# Substitutions in a minibinder against ribosomal protein uL22

The target is large ribosomal subunit protein uL22, with the sequence: MRYSAEKNPEKSARAYGREFHCSPKHSQNIMRAIKGMKISDAKQLLEDVIALKRPIPFKTHLTSVSHRKGMGPGAYPQKASRYVLEVLKNAENNAEYKGLDTENMVITHASAYKGRIIKGMMPRAQGRSTPKNEHTTNMEIIVEEKE

The starting design is a 77-residue minibinder: HSEEAYEILGELVLEMPNLGSKEFYNRVQAAAARRGMSLEEQIDAYDEVMEIIMDVLEENGDDPEAALAALIELRNQ

In silico complex, binder last:
Amino acid sequence: MRYSAEKNPEKSARAYGREFHCSPKHSQNIMRAIKGMKISDAKQLLEDVIALKRPIPFKTHLTSVSHRKGMGPGAYPQKASRYVLEVLKNAENNAEYKGLDTENMVITHASAYKGRIIKGMMPRAQGRSTPKNEHTTNMEIIVEEKE
Amino acid sequence: HSEEAYEILGELVLEMPNLGSKEFYNRVQAAAARRGMSLEEQIDAYDEVMEIIMDVLEENGDDPEAALAALIELRNQ
Repeated sequence: MRYSAEKNPEKSARAYGREFHCSPKHSQNIMRAIKGMKISDAKQLLEDVIALKRPIPFKTHLTSVSHRKGMGPGAYPQKASRYVLEVLKNAENNAEYKGLDTENMVITHASAYKGRIIKGMMPRAQGRSTPKNEHTTNMEIIVEEKE
Repeated sequence: HSEEAYEILGELVLEMPNLGSKEFYNRVQAAAARRGMSLEEQIDAYDEVMEIIMDVLEENGDDPEAALAALIELRNQ
């Protein structure tokens, strides 16, 4: 059981997502990237990632072997980004329902954690030889009105 | 992780471009497409390739040189 980060429930809204079929690690990186952002900026970032216009910052510093090391900071986790965007939009809708000024709200809490592992049957297609256990991700986003 | 994701990573490990680049994304997609994967499976393959890279980084203390050496070792298995 975790302590809630919400301090002013009258000026905040939240949303949850459960058992999304996406990587918990990708989702955690996305959550770290959007925490502290205004709702509008975070939505634009997620949309840009899905459209392959911008990467999400990831801890992926590997590059091709060369005399110059690149610090490649990101990835394009399209699947996880769609789910995070869904949860963010739900939090925004909840804020609008409460009459809050969503244009002046920031993401104060954004978390993703492992959900259930969904055991799947591997299709009998050529080239697929392993059992397919799919991780799921649970998500929580809290937005708060500032100023 | 799927065998296909390891095979795709093995194809790319010695010539990997910047992992945050669209070129890397496109090369993973192309390798998955050559294996007959659907578009949705190609997106899943990219996610799995990135997951393997992230796991190897964690296992090697987020040291990119150690992680790259470990990825090359995986390819040789």

All structures and effects described here are computed predictions, and none has been confirmed by experiment.

## E4L

The first variant replaces binder E4, a helix 1 glutamate that has no consistent contact with the target, with leucine. The substitution is predicted to be neutral, and the starting design remains the running best. L4 also finds no lasting partner, so its hydrophobic surface probably goes unused.

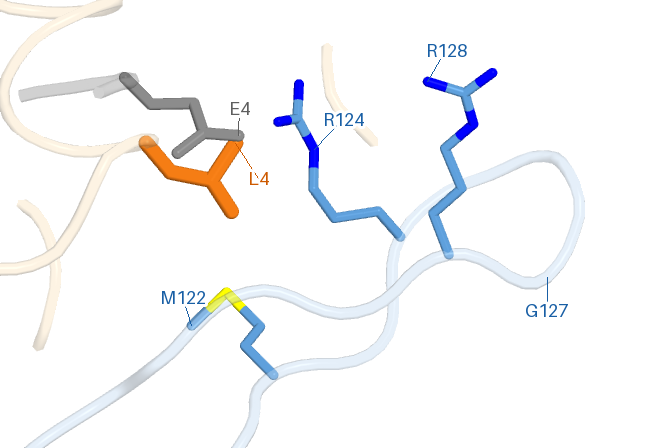
E4L is shown with target M122, R124, G127 and R128, with the old side chain in gray, the new one in orange and target residues in blue. Throughout, dashed lines are the polar contacts of just the one model drawn; the discussion ignores those that don't recur across predictions.

## E58D

Binder E58, in helix 3, forms a salt bridge with target K25. Shortening it to aspartate leaves predicted binding about the same, and E58 is retained. D58 makes the same bridge, suggesting that either acidic side chain can reach the flexible lysine.

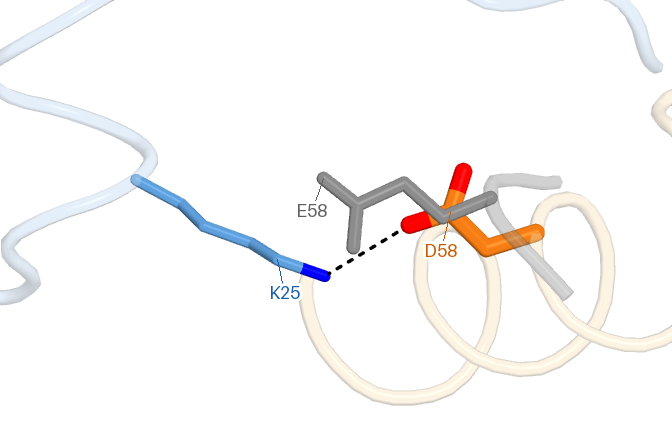
E58D is shown with target K25.

## E4Y

Tyrosine now replaces binder E4, which lies clear of the target. The calculation has no real preference, and the running best is unchanged. Y4 only grazes target R124, so even a large ring seems to find little to grip here.

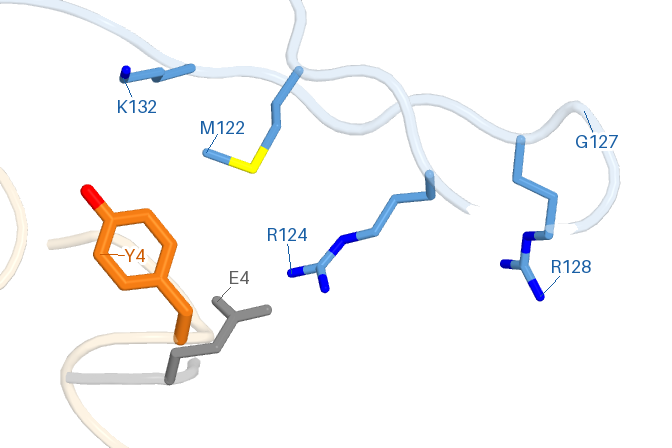
E4Y is shown with target M122, R124, G127, R128 and K132.

## K22L

Binder K22, in helix 2, rests against target L52 and is changed to leucine. This substitution is predicted to boost binding, and the variant becomes the running best.

L22 keeps the contact with L52. Elsewhere, the backbone of binder D47 gains a hydrogen bond to target H26, and binder P64 meets target L62. Leucine probably suits its nonpolar neighbor better because it supplies a hydrocarbon surface without bringing a charge along.

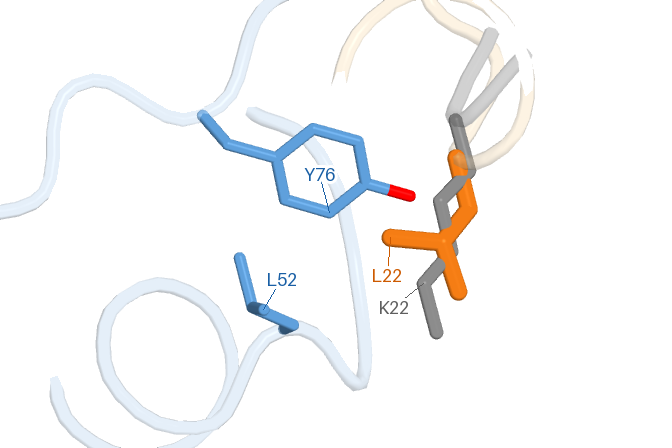
K22L is shown with target L52 and Y76.

## G20S

Binder G20 sits in the loop before helix 2, lightly brushing target P55 and the stretch from P73 to Y76. With serine here, the design is more likely to bind, by the model. The new running best carries both K22L and G20S.

The binder shifts on the target: S20 just reaches target K69, binder M16 settles against target L62, and binder L22 leaves target L52. Serine's own slight contact does not explain the gain. Because serine allows fewer backbone conformations than glycine, it may steer the loop toward a better overall fit.

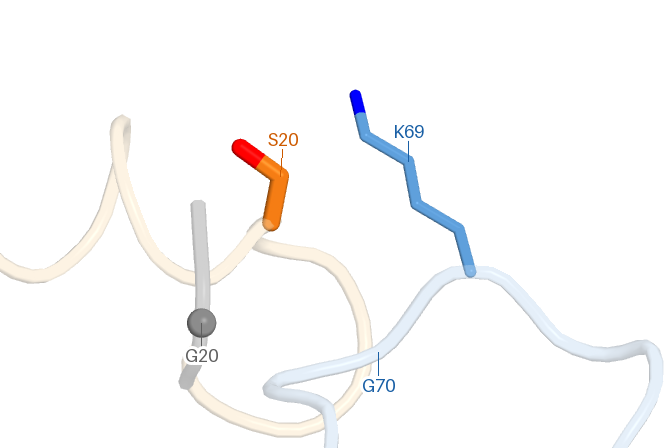
G20S is shown with target K69 and G70, with the old binder laid onto the new pose.

## P64E

Binder P64, in helix 4, lies against target L62 and T63. Its replacement by glutamate is predicted to be neutral and is not carried forward.

E64 contacts target L62 and S64, hydrogen bonding to the S64 side chain and the backbone of T63 and S64. Binder residues 17 to 19 also gain backbone hydrogen bonds to the target. These bonds may do little more than replace those the same groups would make with water.

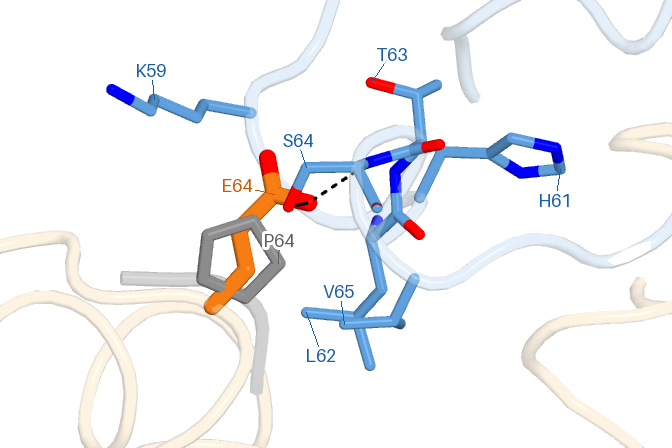
P64E is shown with target K59, H61, L62, T63, S64 and V65.

## M16K

Lysine replaces binder M16, the helix 1 residue that leans on target L62. The calculation disfavors this variant, so methionine stays. K16 leaves L62 and only skims target K69. Losing a hydrophobic contact and placing like charges near each other probably outweigh a new salt bridge between binder D62 and target K59.

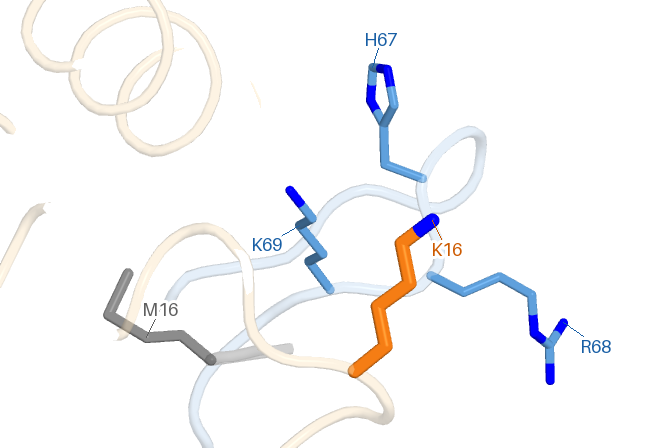
M16K is shown with target H67, R68 and K69, with the old binder laid onto the new pose.

## Y46F

Binder Y46, in helix 3, packs against target Y76 and hydrogen bonds to its backbone. Changing it to phenylalanine removes only the hydroxyl group. This is predicted to diminish binding sharply, and the running best keeps Y46.

F46 still lies against Y76 but cannot make the hydrogen bond. So small a chemical change points to that bond as the important feature, perhaps because it fixes the position of the target loop against the binder.

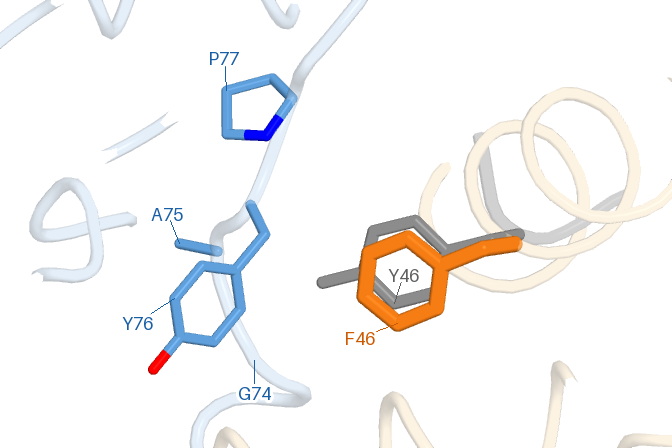
Y46F is shown with target G74, A75, Y76 and P77.

## F24M

Binder F24, in helix 2, contacts target M71 and is exchanged for methionine. Predicted binding hardly moves, and F24 is kept. M24 has no stable target contact, while binder D62 gains a salt bridge to target K59. Either the ring's contact contributes little or the bridge makes up for its loss.

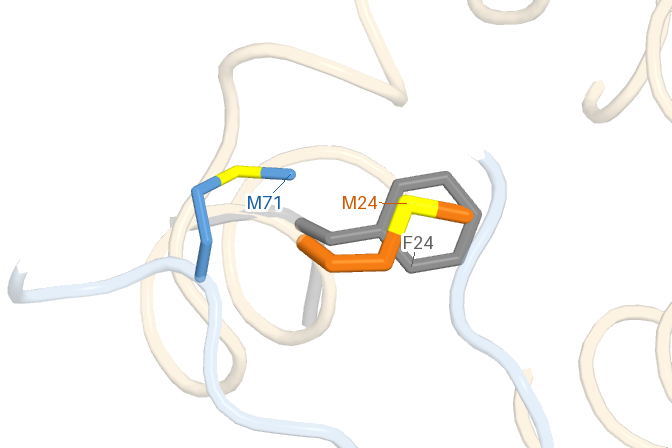
F24M is shown with target M71.

## I43G

Binder I43, in helix 3, is in marginal contact with target Q78, K79 and R82. Removing its side chain with glycine is predicted to be neutral, leaving the running best as it is.

G43 makes no lasting contact, and the surrounding interface adjusts. Binder Y25 loses packing against target Q78 and binder E51 its bond to target H26, while binder S21 and M50 gain contacts. The isoleucine appears dispensable, though these exchanges may mask a small contribution.

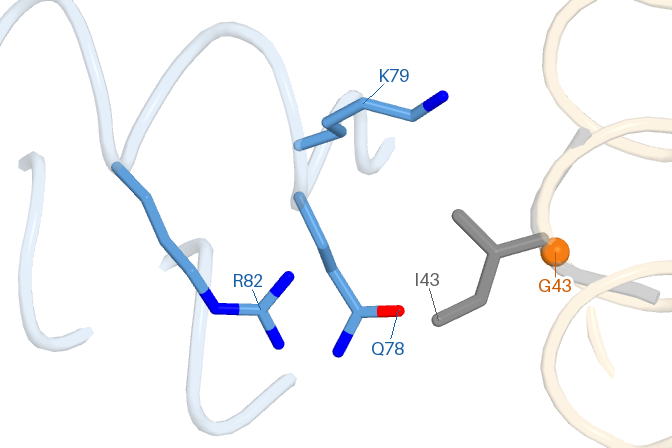
I43G is shown with target Q78, K79 and R82.

## E51P

Binder E51, in the middle of helix 3, hydrogen bonds to target S23 and H26. With proline in its place, the design is far less likely to bind, by the model, and the substitution is dropped.

The pose shifts, P51 only grazes target S23, K25 and H26, and binder D47 loses its packing against H26. The missing carboxylate is a likely cause, but proline also distorts helices, and this variant cannot separate the two effects.

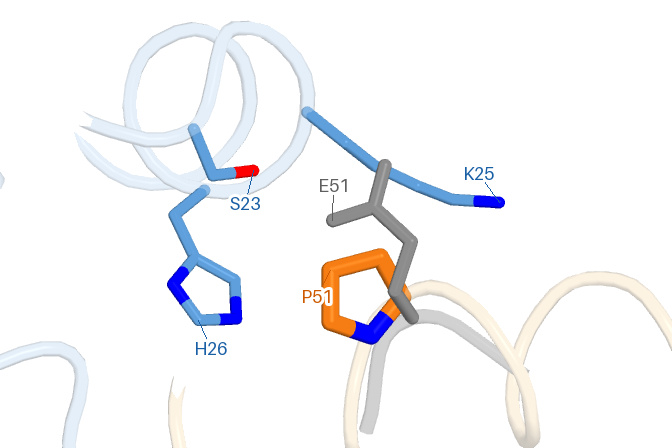
E51P is shown with target S23, K25 and H26.

## S20F

Phenylalanine replaces binder S20, the loop residue at the edge of target K69. The substitution is predicted to be deleterious, so serine is retained.

F20 packs against target F58, L62 and G74 and forms a backbone hydrogen bond with G74. However, the binder moves, and its M16, E51 and M54 lose their respective contacts with target L62, H26 and K25. The bulky ring seems to win a good local fit at the expense of the wider interface.

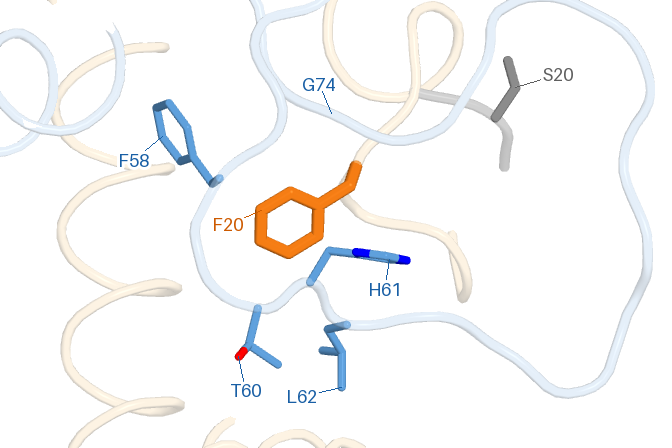
S20F is shown with target F58, T60, H61, L62 and G74, with the old binder laid onto the new pose.

## Y46E

Glutamate is tried in place of binder Y46, which both packs against target Y76 and bonds to its backbone. The calculation strongly disfavors it, and tyrosine stays.

E46 scarcely reaches Y76. Binder S21 gains a contact there, but binder Y25 loses packing against target Q78, and binder L57 against target T60 and L62. Taken with Y46F, this suggests that neither a ring nor a polar group is enough alone: tyrosine holds a hydroxyl at the distance the target backbone requires.

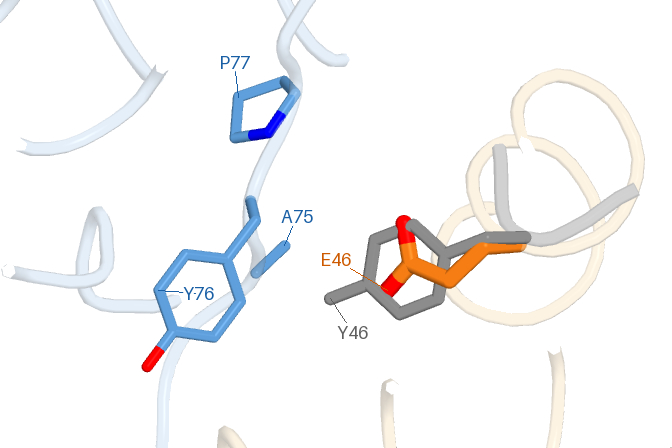
Y46E is shown with target A75, Y76 and P77.

## I53P

Binder I53, in helix 3, nestles against target T60 and M71 and is changed to proline. A large loss of binding is predicted, and the running best is unchanged. P53 gives up both partners and just brushes target L62. Lost packing may be compounded by strain in the helix that carries much of the interface, since proline cannot donate a backbone hydrogen bond.

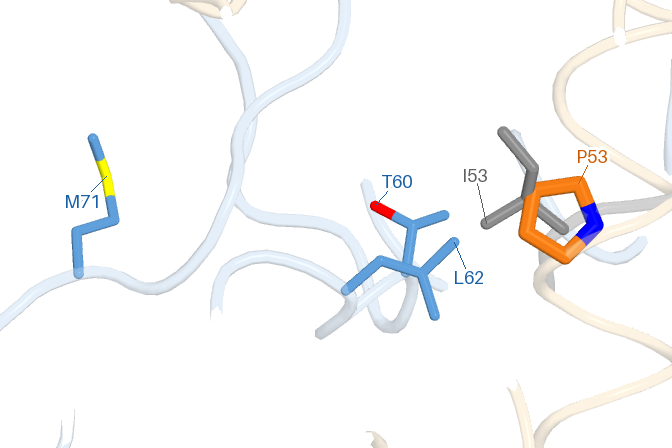
I53P is shown with target T60, L62 and M71.

## E51K

Lysine reverses the charge of binder E51, the hydrogen-bonding partner of target S23 and H26. This variant is predicted to be strongly deleterious and is not adopted.

The model cannot place the binder reliably, so no new contacts can be assigned. Lysine plausibly forfeits the hydrogen bonds and repels nearby target K25. Because it is well suited to helices, the result suggests that the glutamate side chain itself matters.

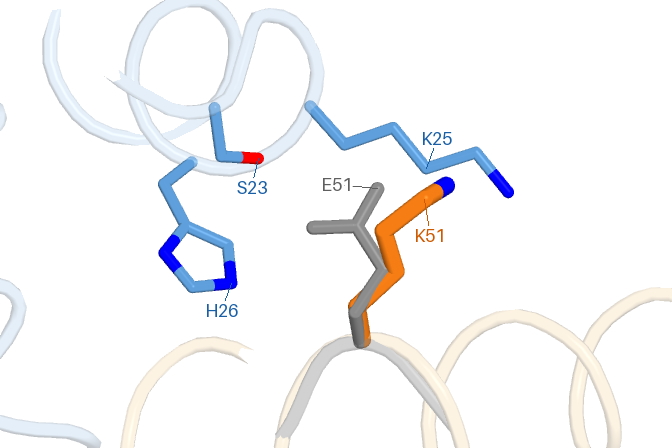
E51K is shown with target S23, K25 and H26, with the variant laid onto the earlier design's pose.

## E65D

Binder E65, in helix 4, lightly touches target S64 and is shortened to aspartate. The calculation rates the two about equally, so E65 remains. D65 gains a hydrogen bond to S64, but as with P64E, a bond to this serine seems to add little.

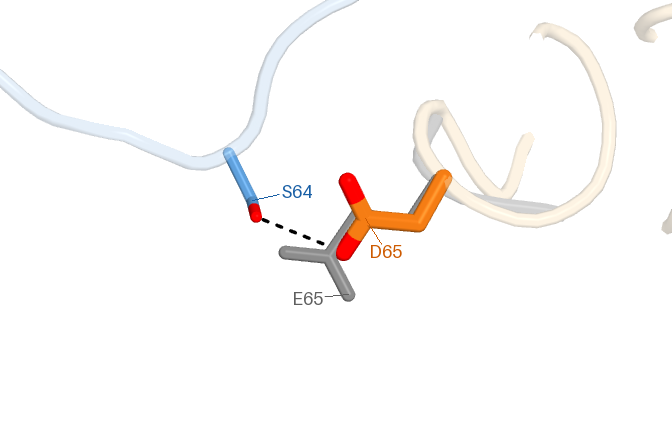
E65D is shown with target S64.

## P64R

Arginine replaces binder P64, which rests on target L62 and T63. The predicted effect is neutral, and proline is kept. R64 makes no persistent target contact. Since proline, glutamate and arginine fare alike despite very different contacts, this position probably contributes little.

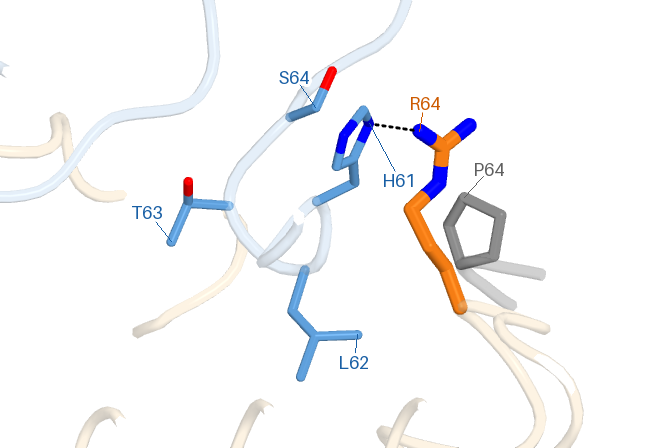
P64R is shown with target H61, L62, T63 and S64.

## The best design

The best design carries K22L and G20S. It has a confidently modelled interface and is predicted to bind far better than the starting design.

Its sequence is: HSEEAYEILGELVLEMPNLSSLEFYNRVQAAAARRGMSLEEQIDAYDEVMEIIMDVLEENGDDPEAALAALIELRNQ

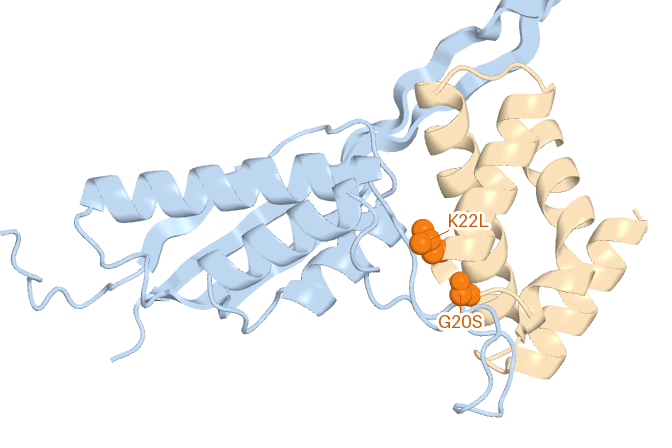
The whole final complex is shown with the target in pale blue, the binder in pale orange and the side chains that differ from the start as orange spheres.

## What uL22 asks of a binder

The predictions favor an intact helix 3 with well-placed polar groups. Binder position 46 calls for tyrosine, to pack against target Y76 and bond to its backbone, and position 51 for glutamate, to engage target S23 and H26. Acidic binder residues also meet target lysines: D55 and E58 pair with K25, D44 with K79 and E23 with K69. Of these, only position 58 is varied, and it accepts either acid.

Nonpolar side chains are favored at binder M16, against target L62; at I53, against target T60 and M71; and at L22, which lies on target Y76 in the final pose. Binder Y25, M50, M54 and L57 extend the packing but are untested. At loop position 20, serine is preferred to both glycine and phenylalanine, while positions 4, 24, 43, 64 and 65 tolerate the substitutions tried.

The calculations argue against proline in the middle of helix 3, lysine at 16 or 51, loss of the tyrosine hydroxyl at 46, and a bulky ring at 20. Added contacts do not by themselves improve predicted binding, particularly when they come at the cost of established ones.